The target is a cystatin domain-containing protein from Dreissena polymorpha.

Target sequence: MASPQSIPGGWTKRDPNDKTIVELAKKAAQQMWPDRVFERVVDAYSQVVDGTNYRIDILLSKTKNDRVHVKYEVHILEPLPAQ

Starting nanobody (the binder), numbered sequentially along its chain: EVQLVESGGGLVQTGGSLRLSCTASGSISDFIFMGWYRQVPGTQYELVAGILNNWLIVYEDSVKGRFTISRDNAKNTLYLQMNSLKPEDTGMYYCAGHPNSIRAYSWGQGTQVTVSS

Structure prediction before any mutation:
Amino acid sequence: MASPQSIPGGWTKRDPNDKTIVELAKKAAQQMWPDRVFERVVDAYSQVVDGTNYRIDILLSKTKNDRVHVKYEVHILEPLPAQ
Amino acid sequence: EVQLVESGGGLVQTGGSLRLSCTASGSISDFIFMGWYRQVPGTQYELVAGILNNWLIVYEDSVKGRFTISRDNAKNTLYLQMNSLKPEDTGMYYCAGHPNSIRAYSWGQGTQVTVSS
């Protein structure tokens, strides 16, 4: 696994199989496309601000075993936990 | 009922930019989802970009990095900034959204975007 290299004010590449990334992607896909099947994360980046911004490329299909896929990039704002 | 009206479409050269606006007849602050859909002739409607609540923005793969969606609740307006336009972006663009979670979508009448080569 390559270590992500942070660029000041920039985006850090994340492992597409990282459990936190996959869970965020699944949550977003379920809310946006509840009738589609989440296949996998294709690519992901995060950026630490006053919370964390994510950019996650996901692959979806209409039904399980469907070979027709669509790709979306989801941008997620994860705020700091409330204090 | 909230009515949605799109504007800003037109004819533009490849590489050009357009800004689409979608103005609502009432407050959009209760909309949990707003987005832009397009139909290219011979295809199904596809989501181009959408905003779900205040935490999730989505882009179709072919427009990521070129299009930016935003909403201004004070002006009851949803925007789509379209940069680096390509001929395959040609189509009818529709603003849509729904308040109070899973209700029938409100749809605009559409605005035509034509990108010449």
């Amino acid at each position: 696994m390559a270590s992500p290299q942070s660029i000041p004010g920039g985006w850090t590449k994340r492992d597409p199989n990282d459990k936190t990334i996959v869970e965020l992607a699944k949550k977003a896909a379920q809310q946006m496309w509840p009738d589609r099947v989440f296949e996998r994360v294709v690519d992901a980046y995060s950026q630490v601000v006053d919370g964390t911004n994510y950019r996650i490329d996901i692959l979806l299909s209409k039904t399980k075993n469907d070979r027709v896929h669509v790709k979306y990039e989801v941008h997620i704002l994860e705020p700091l936990p409330a204090q | 009922e909230v009515q949605l009206v799109e504007s800003g479409g037109g004819l533009v050269q490849t590489g050009g930019s357009l800004r689409l606006s979608c103005t609502a007849s009432g407050s959009i602050s209760d909309f949990i989802f707003m987005g832009w859909y397009r139909q290219v002739p011979g295809t199904q409607y596809e989501l181009v970009a959408g905003i779900l609540n205040n935490w999730l923005i989505v882009y179709e793969d072919s427009v990521k990095g070129r299009f930016t969606i935003s909403r201004d609740n004070a002006k009851n307006t949803l925007y789509l900034q379209m940069n680096s336009l390509k001929p395959e972006d040609t189509g009818m663009y529709y603003c849509a959204g729904h308040p109070n979670s899973i209700r029938a979508y409100s749809w605009g009448q559409g605005t035509q975007v034509t990108v010449s080569s």

All structures and binding effects here are computed predictions, with no experimental measurements behind them.

## Variant 1: positions 33, 52 and 59

How do the binder substitutions F33L, L52I and Y59E compare with the starting baseline?

Prediction: The variant ranks far lower, and no reliable binding pose emerges. In the baseline, Phe33 (CDR1) touches target Met32, and Leu52 (CDR2) touches target Gln31 and Met32. Tyr59 (CDR2) rests against target His75 and pairs backbones with target Glu73, so a glutamate here might be repelled.

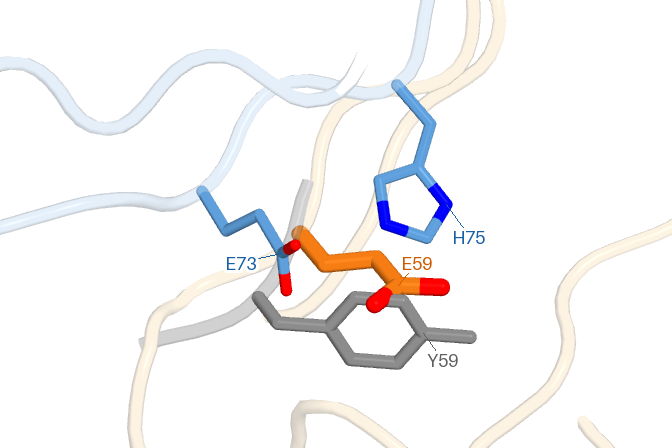
Y59E near target Glu73 and His75, with the old side chain gray, the new one orange and target residues blue. Dashes in these pictures mark polar contacts in a single prediction; a bond that most other predictions lack is treated as absent in the text.

## Variant 2: positions 33 and 54

What follows from F33V with N54W?

Prediction: This pair outperforms the baseline in silico. The smaller Val33 keeps the contact with target Met32. In CDR2, Asn54 had no stable partner, whereas Trp54 lies against target Pro79. Aromatic rings suit proline, which may explain the gain, though neither substitution is tested alone. Both enter the baseline.

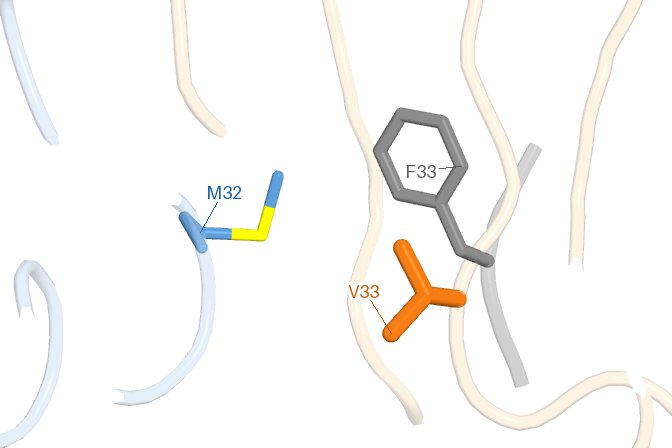
F33V beside target Met32.

## Variant 3: positions 32, 52 and 98

How does the binder fare with I32Q, L52T and H98Y?

Prediction: It is superior by the score and becomes the baseline. Thr52 gives up leucine's contact with target Met32 but stays against target Gln31, whose polar side chain may suit threonine. Binder Leu56 now reaches that glutamine too. Positions 32 (CDR1) and 98 (CDR3) have no lasting target contact before or after, so their share is unclear.

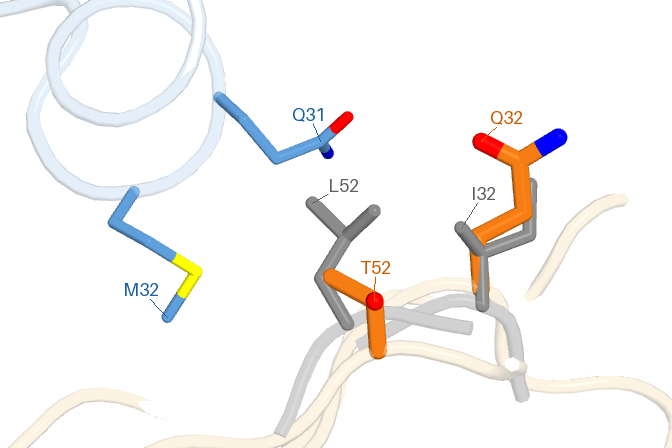
L52T and I32Q, with target Gln31 and Met32.

## Variant 4: positions 30, 53 and 57

What do D30I, N53R and I57L do together?

Prediction: They underperform by a wide margin in silico. Positions 30 (CDR1) and 53 (CDR2) make no regular target contact in either form. In CDR2, Leu57 keeps isoleucine's backbone hydrogen bond to target His75 and also nestles against that residue. However, binder Trp54 leaves target Pro79, and binder Trp55 leaves the target helix at Lys27 and Ala28, suggesting a displaced loop.

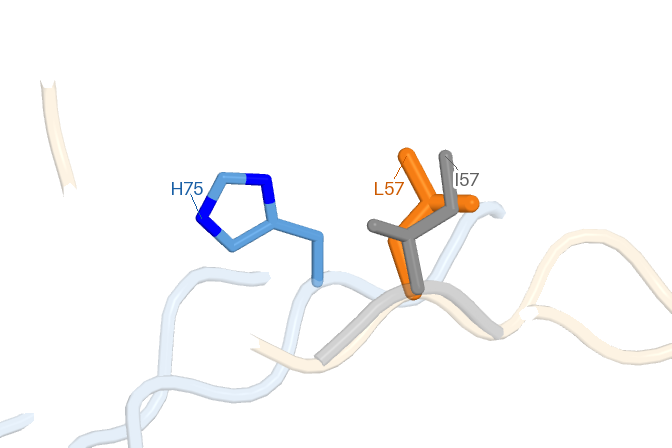
I57L beside target His75.

## Variant 5: positions 50, 51 and 59

Where do G50N, I51F and Y59K place the design?

Prediction: It ranks far lower, with no dependable pose. In the baseline CDR2, Gly50 grazes target Met32 and Ile51 has no stable contact, so larger residues may crowd the loop. Lys59 removes the ring that meets target His75. Its charge is opposite to that of Glu59 in variant 1, so charge alone is an unlikely explanation for both results.

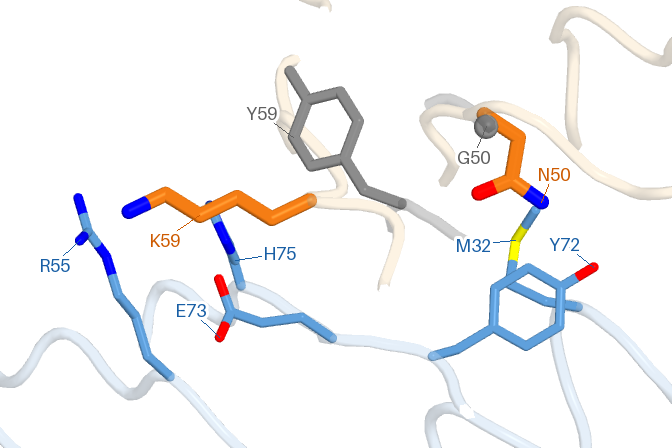
Y59K and G50N laid onto the baseline pose, with target Met32, Arg55, Tyr72, Glu73 and His75.

## Variant 6: positions 56 and 100

What is the effect of L56I with N100A?

Prediction: The variant is inferior by the score. Leu56 (CDR2) lies along the target helix at Ala28, Gln31 and Met32, but Ile56 retains only Ala28. Binder Thr52, Trp54 and Trp55 lose contacts too. Position 100 (CDR3) engages the target in neither form, so isoleucine's branch near the backbone is the likelier problem.

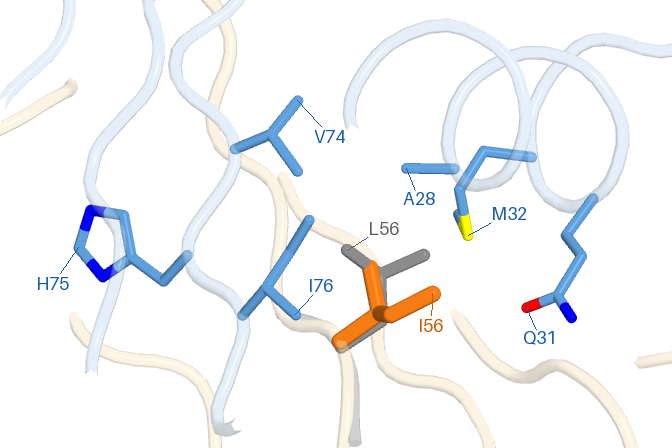
L56I among target Ala28, Gln31, Met32 and Val74 to Ile76.

## Variant 7: positions 51, 56 and 59

How do I51T, L56V and Y59H compare with the baseline?

Prediction: They rank much lower. Thr51 only brushes target Met32, while the shorter Val56 trades the helix for target Ile76. His59 preserves the backbone bond to target Glu73 but loses tyrosine's contact with target His75. Binder Trp54 and Trp55 also shed contacts, so keeping this backbone bond appears insufficient.

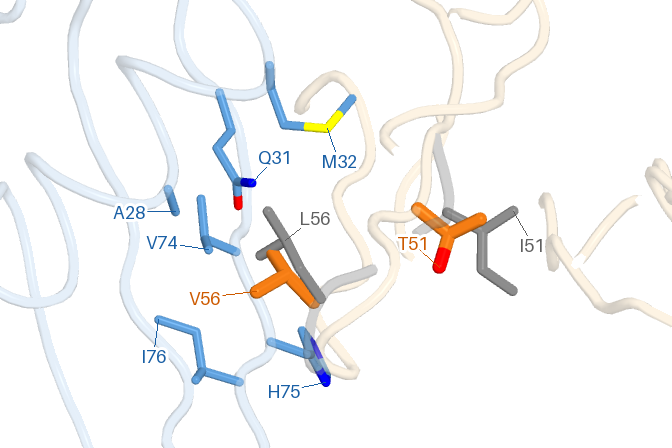
L56V and I51T, with target Ala28, Gln31, Met32 and Val74 to Ile76.

## Variant 8: positions 56 and 57

What happens when L56I and I57L swap neighboring isomers?

Prediction: The swap underperforms heavily in silico. Ile56 touches target Ala28 and Ile76 but lets go of Gln31 and Met32. Leu57 again adds contact with target His75, while binder Trp54 loses target Pro79 and binder Trp55 loses target Lys27. Composition is unchanged, which points to side-chain shape.

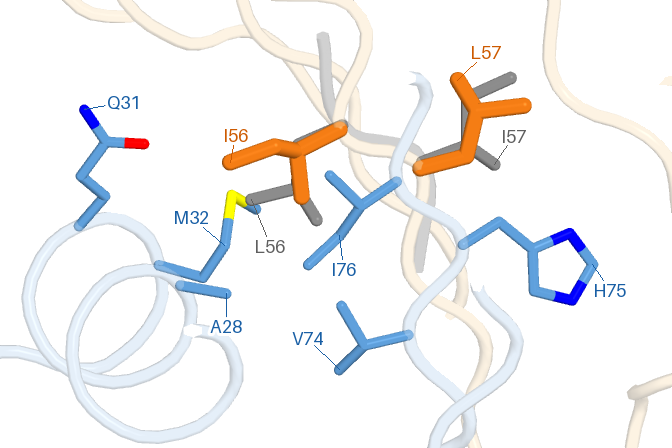
L56I and I57L, with target Ala28, Gln31, Met32 and Val74 to Ile76.

## Variant 9: positions 33, 57 and 59

What comes of V33Y, I57Y and Y59A?

Prediction: The result is far inferior by the score, and its placement is uncertain. Tyrosines add bulk where Val33 meets target Met32 and where Ile57 bonds to the backbone of target His75. Ala59 strips away the ring beside that histidine. Any of these could disturb the fit.

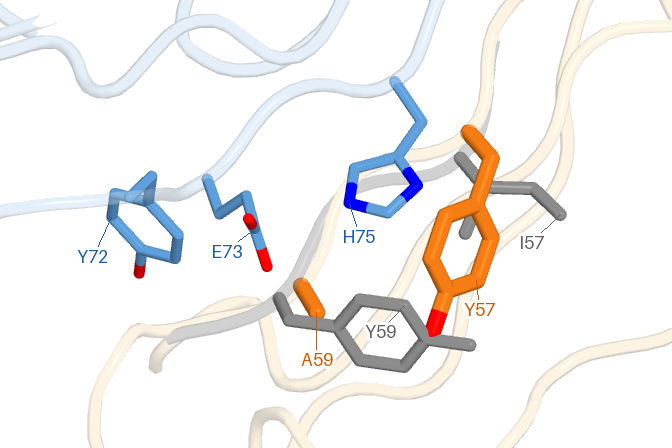
I57Y and Y59A along target Tyr72, Glu73 and His75.

## Variant 10: positions 56, 57 and 58

How does CDR2 respond to L56Y, I57L and V58Y?

Prediction: The variant ranks far lower. Tyr56 gains target Lys27 and Ile76 but loses Met32, and Leu57 touches target Leu77. Val58 sat among target Met32, Trp33 and Val74, and Tyr58 exchanges the last for Tyr72. The binder shifts, breaking the framework salt bridge from Glu46 to target Arg36 and the hold of Leu47 on target Tyr72. The rings may be too large for the original pose.

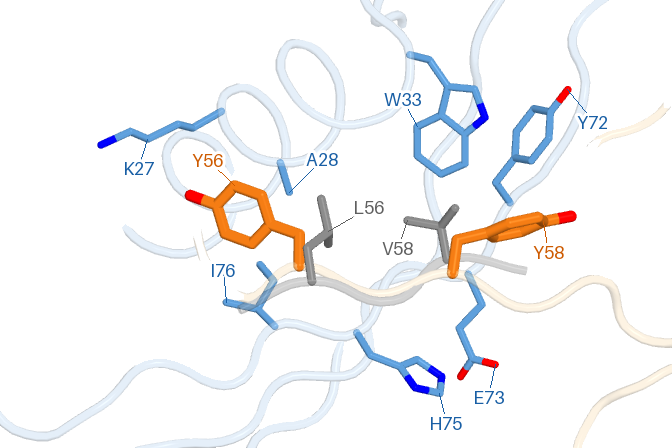
L56Y and V58Y, with target Lys27, Ala28, Trp33, Tyr72, Glu73, His75 and Ile76.

## Variant 11: positions 56 and 58

How does L56I fare alongside V58A?

Prediction: The pair underperforms in silico. Ile56 again loses target Gln31 and Met32, touching Ala28 and Ile76, and binder Trp55 slips off target Lys27 and Ala28. Ala58 keeps target Met32 and Trp33 but falls short of Val74. As in variant 6, a looser grip on the helix accompanies isoleucine.

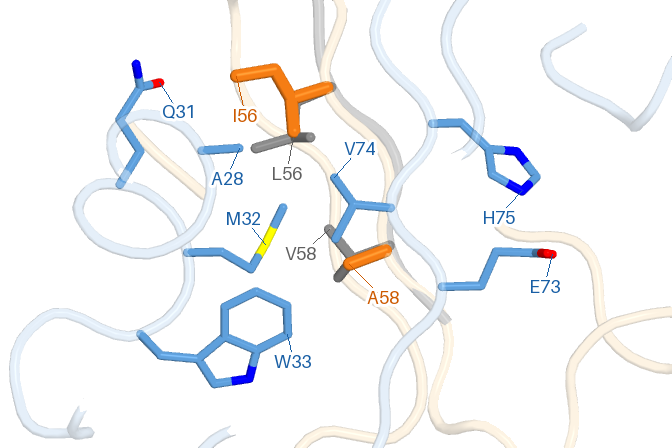
L56I and V58A, with target Ala28, Gln31 to Trp33 and Glu73 to His75.

## Variant 12: positions 50, 56 and 58

What do G50W, L56M and V58E bring?

Prediction: The design is much inferior by the score and yields no trustworthy pose. Trp50 adds great bulk where glycine skimmed target Met32, and flexible Met56 replaces the leucine on the helix. Glu58 brings a charge to valine's hydrophobic site among target Met32, Trp33 and Val74, which is probably costly.

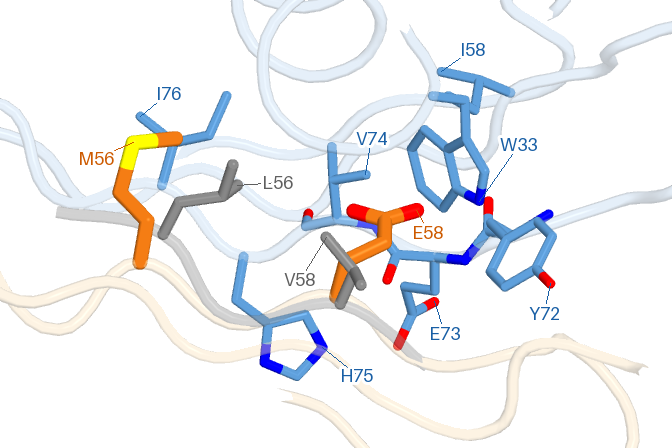
L56M and V58E laid onto the baseline pose, with target Trp33, Ile58 and Tyr72 to Ile76.

## Variant 13: positions 33, 55 and 59

Where does the binder stand with V33S, W55M and Y59L?

Prediction: It ranks far lower. Ser33 keeps target Met32 and adds a hydrogen bond to the backbone of target Gln31. Trp55 (CDR2) spanned target Lys27, Ala28, Gln31 and Ile76 and paired backbones with Leu77, whereas Met55 merely grazes target His75 and Leu77. Leu59 keeps its backbone bond but loses target His75. The new hydrogen bond apparently cannot offset the lost aromatic contacts.

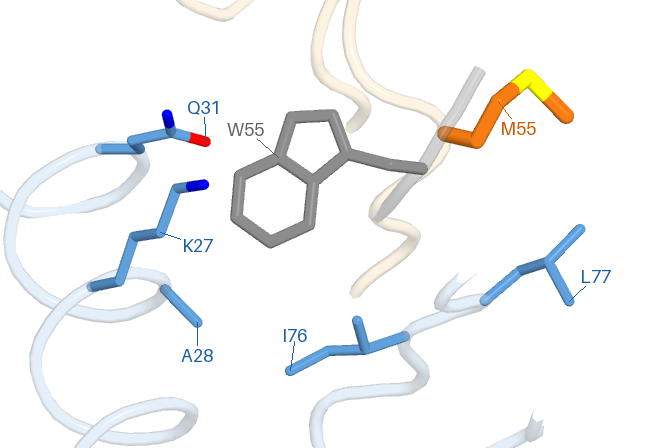
W55M, with target Lys27, Ala28, Gln31, Ile76 and Leu77.

## Variant 14: positions 58 and 100

What results from V58A with N100A?

Prediction: The variant ranks about level with the baseline, which stays in place. Position 100 still has no partner. Ala58 loses target Val74, but binder Leu56 picks it up and binder Leu47 reaches target Met32, perhaps compensating. Since these substitutions are tolerated together, L56I is the likely liability in variants 6 and 11.

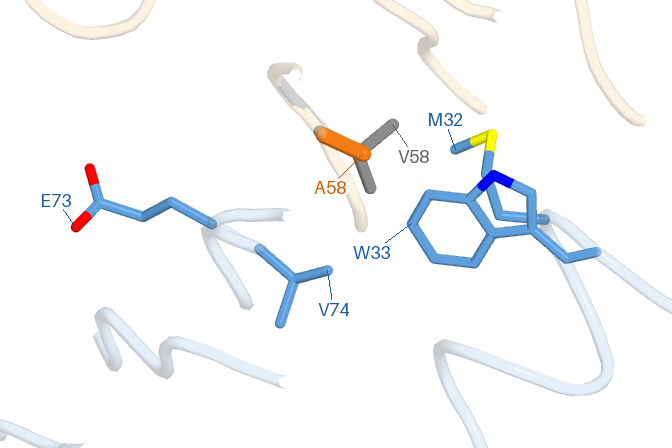
V58A among target Met32, Trp33, Glu73 and Val74.

## Variant 15: positions 58 and 59

What is the outcome of V58T with Y59N?

Prediction: The variant underperforms severely in silico, without a convincing pose. Threonine resembles valine in shape but brings a hydroxyl to the hydrophobic patch of target Met32, Trp33 and Val74. Asn59 lacks the ring that lay against target His75. Either change could be responsible.

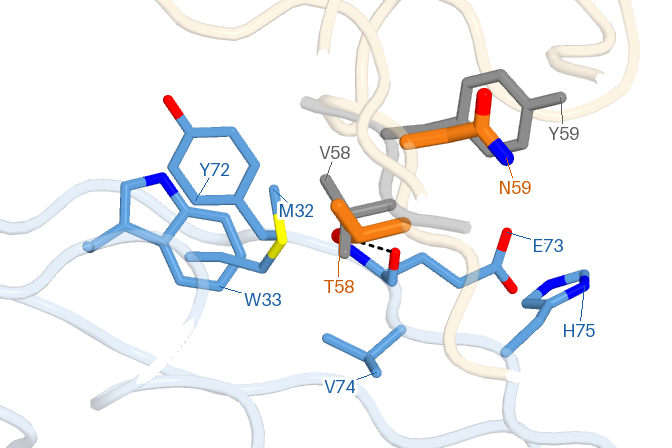
V58T and Y59N, with target Met32, Trp33 and Tyr72 to His75.

## Variant 16: positions 57, 58 and 59

How do I57Y, V58L and Y59H affect the design?

Prediction: It is far inferior by the score, with no well-defined placement. This binder stretch normally pairs with the target strand at Glu73 and His75. Isoleucine, valine and tyrosine all favor strand geometry, so replacing them together may unsettle the pairing. Leu58 may also overfill the space beside target Trp33.

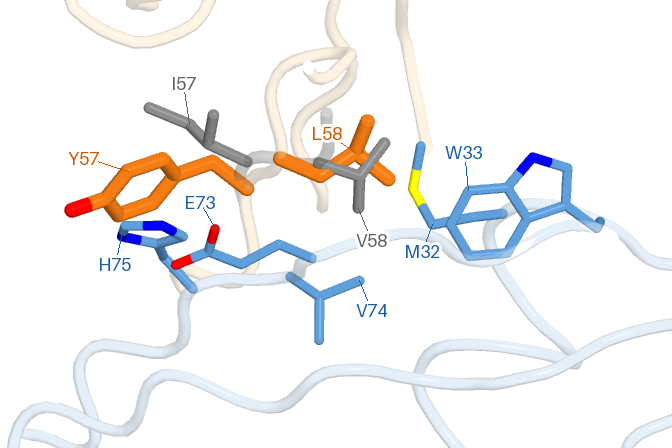
V58L and I57Y, with target Met32, Trp33 and Glu73 to His75.

## Variant 17: positions 54 and 57

What follows when W54N accompanies I57L?

Prediction: The variant ranks lower. Returning to Asn54 removes the contact with target Pro79. Leu57 keeps its backbone bond and leans on target His75, but binder Trp55 loses target Lys27, Ala28 and Gln31. This retreat from the helix echoes variants 4 and 8, so Leu57 may contribute.

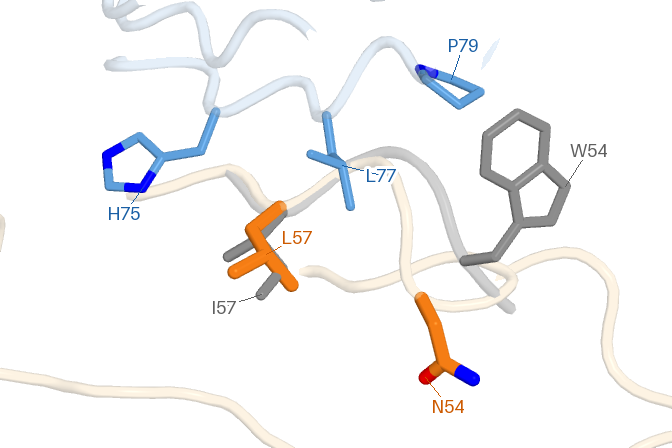
I57L and W54N, with target His75, Leu77 and Pro79.

## What the predictions favor

The best design is variant 3, which carries I32Q, F33V, L52T, N54W and H98Y. It outperforms the start in silico, with a confidently modelled interface.

Final sequence: EVQLVESGGGLVQTGGSLRLSCTASGSISDFQVMGWYRQVPGTQYELVAGITNWWLIVYEDSVKGRFTISRDNAKNTLYLQMNSLKPEDTGMYYCAGYPNSIRAYSWGQGTQVTVSS

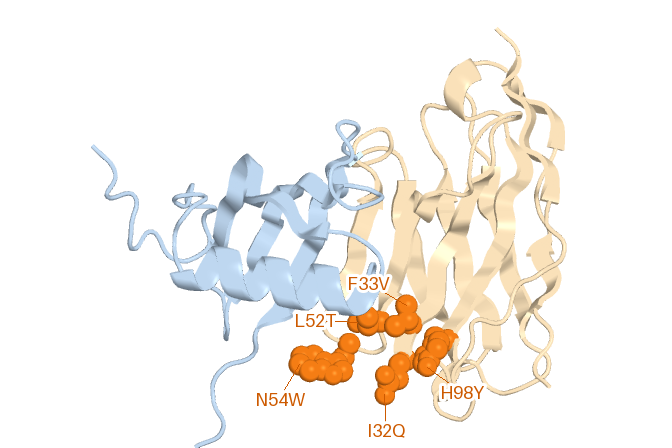
The final complex, with the target pale blue, the binder pale orange and side chains that differ from the start as orange spheres.

The predictions favor a binder that pairs with the target's strand while covering the adjacent helix. Binder Trp55, Ile57, Tyr59 and Asp61 form backbone hydrogen bonds with target Leu77, His75, Glu73 and Lys71, respectively. In the framework, Leu47 meets target Trp33 and Tyr72, while Glu46 forms a salt bridge with target Arg36, and Lys64 with target Asp57 and Glu73.

On the binder, the preferred side chains are tryptophan at 55 and leucine at 56 against the helix, isoleucine at 57, a small hydrophobic residue at 58 and tyrosine at 59. Val33 on target Met32, Thr52 on target Gln31 and Trp54 on target Pro79 arrive in higher-ranking combinations, so their individual value is uncertain.

The predictions argue against branching near the backbone at binder position 56, bulk at 50, large or polar residues at 58, and replacing Trp55, Ile57 or Tyr59, although these changes were only tested in combinations. Above all, they disfavor new contacts that come at the expense of the hold Trp55 and Leu56 have on the target helix.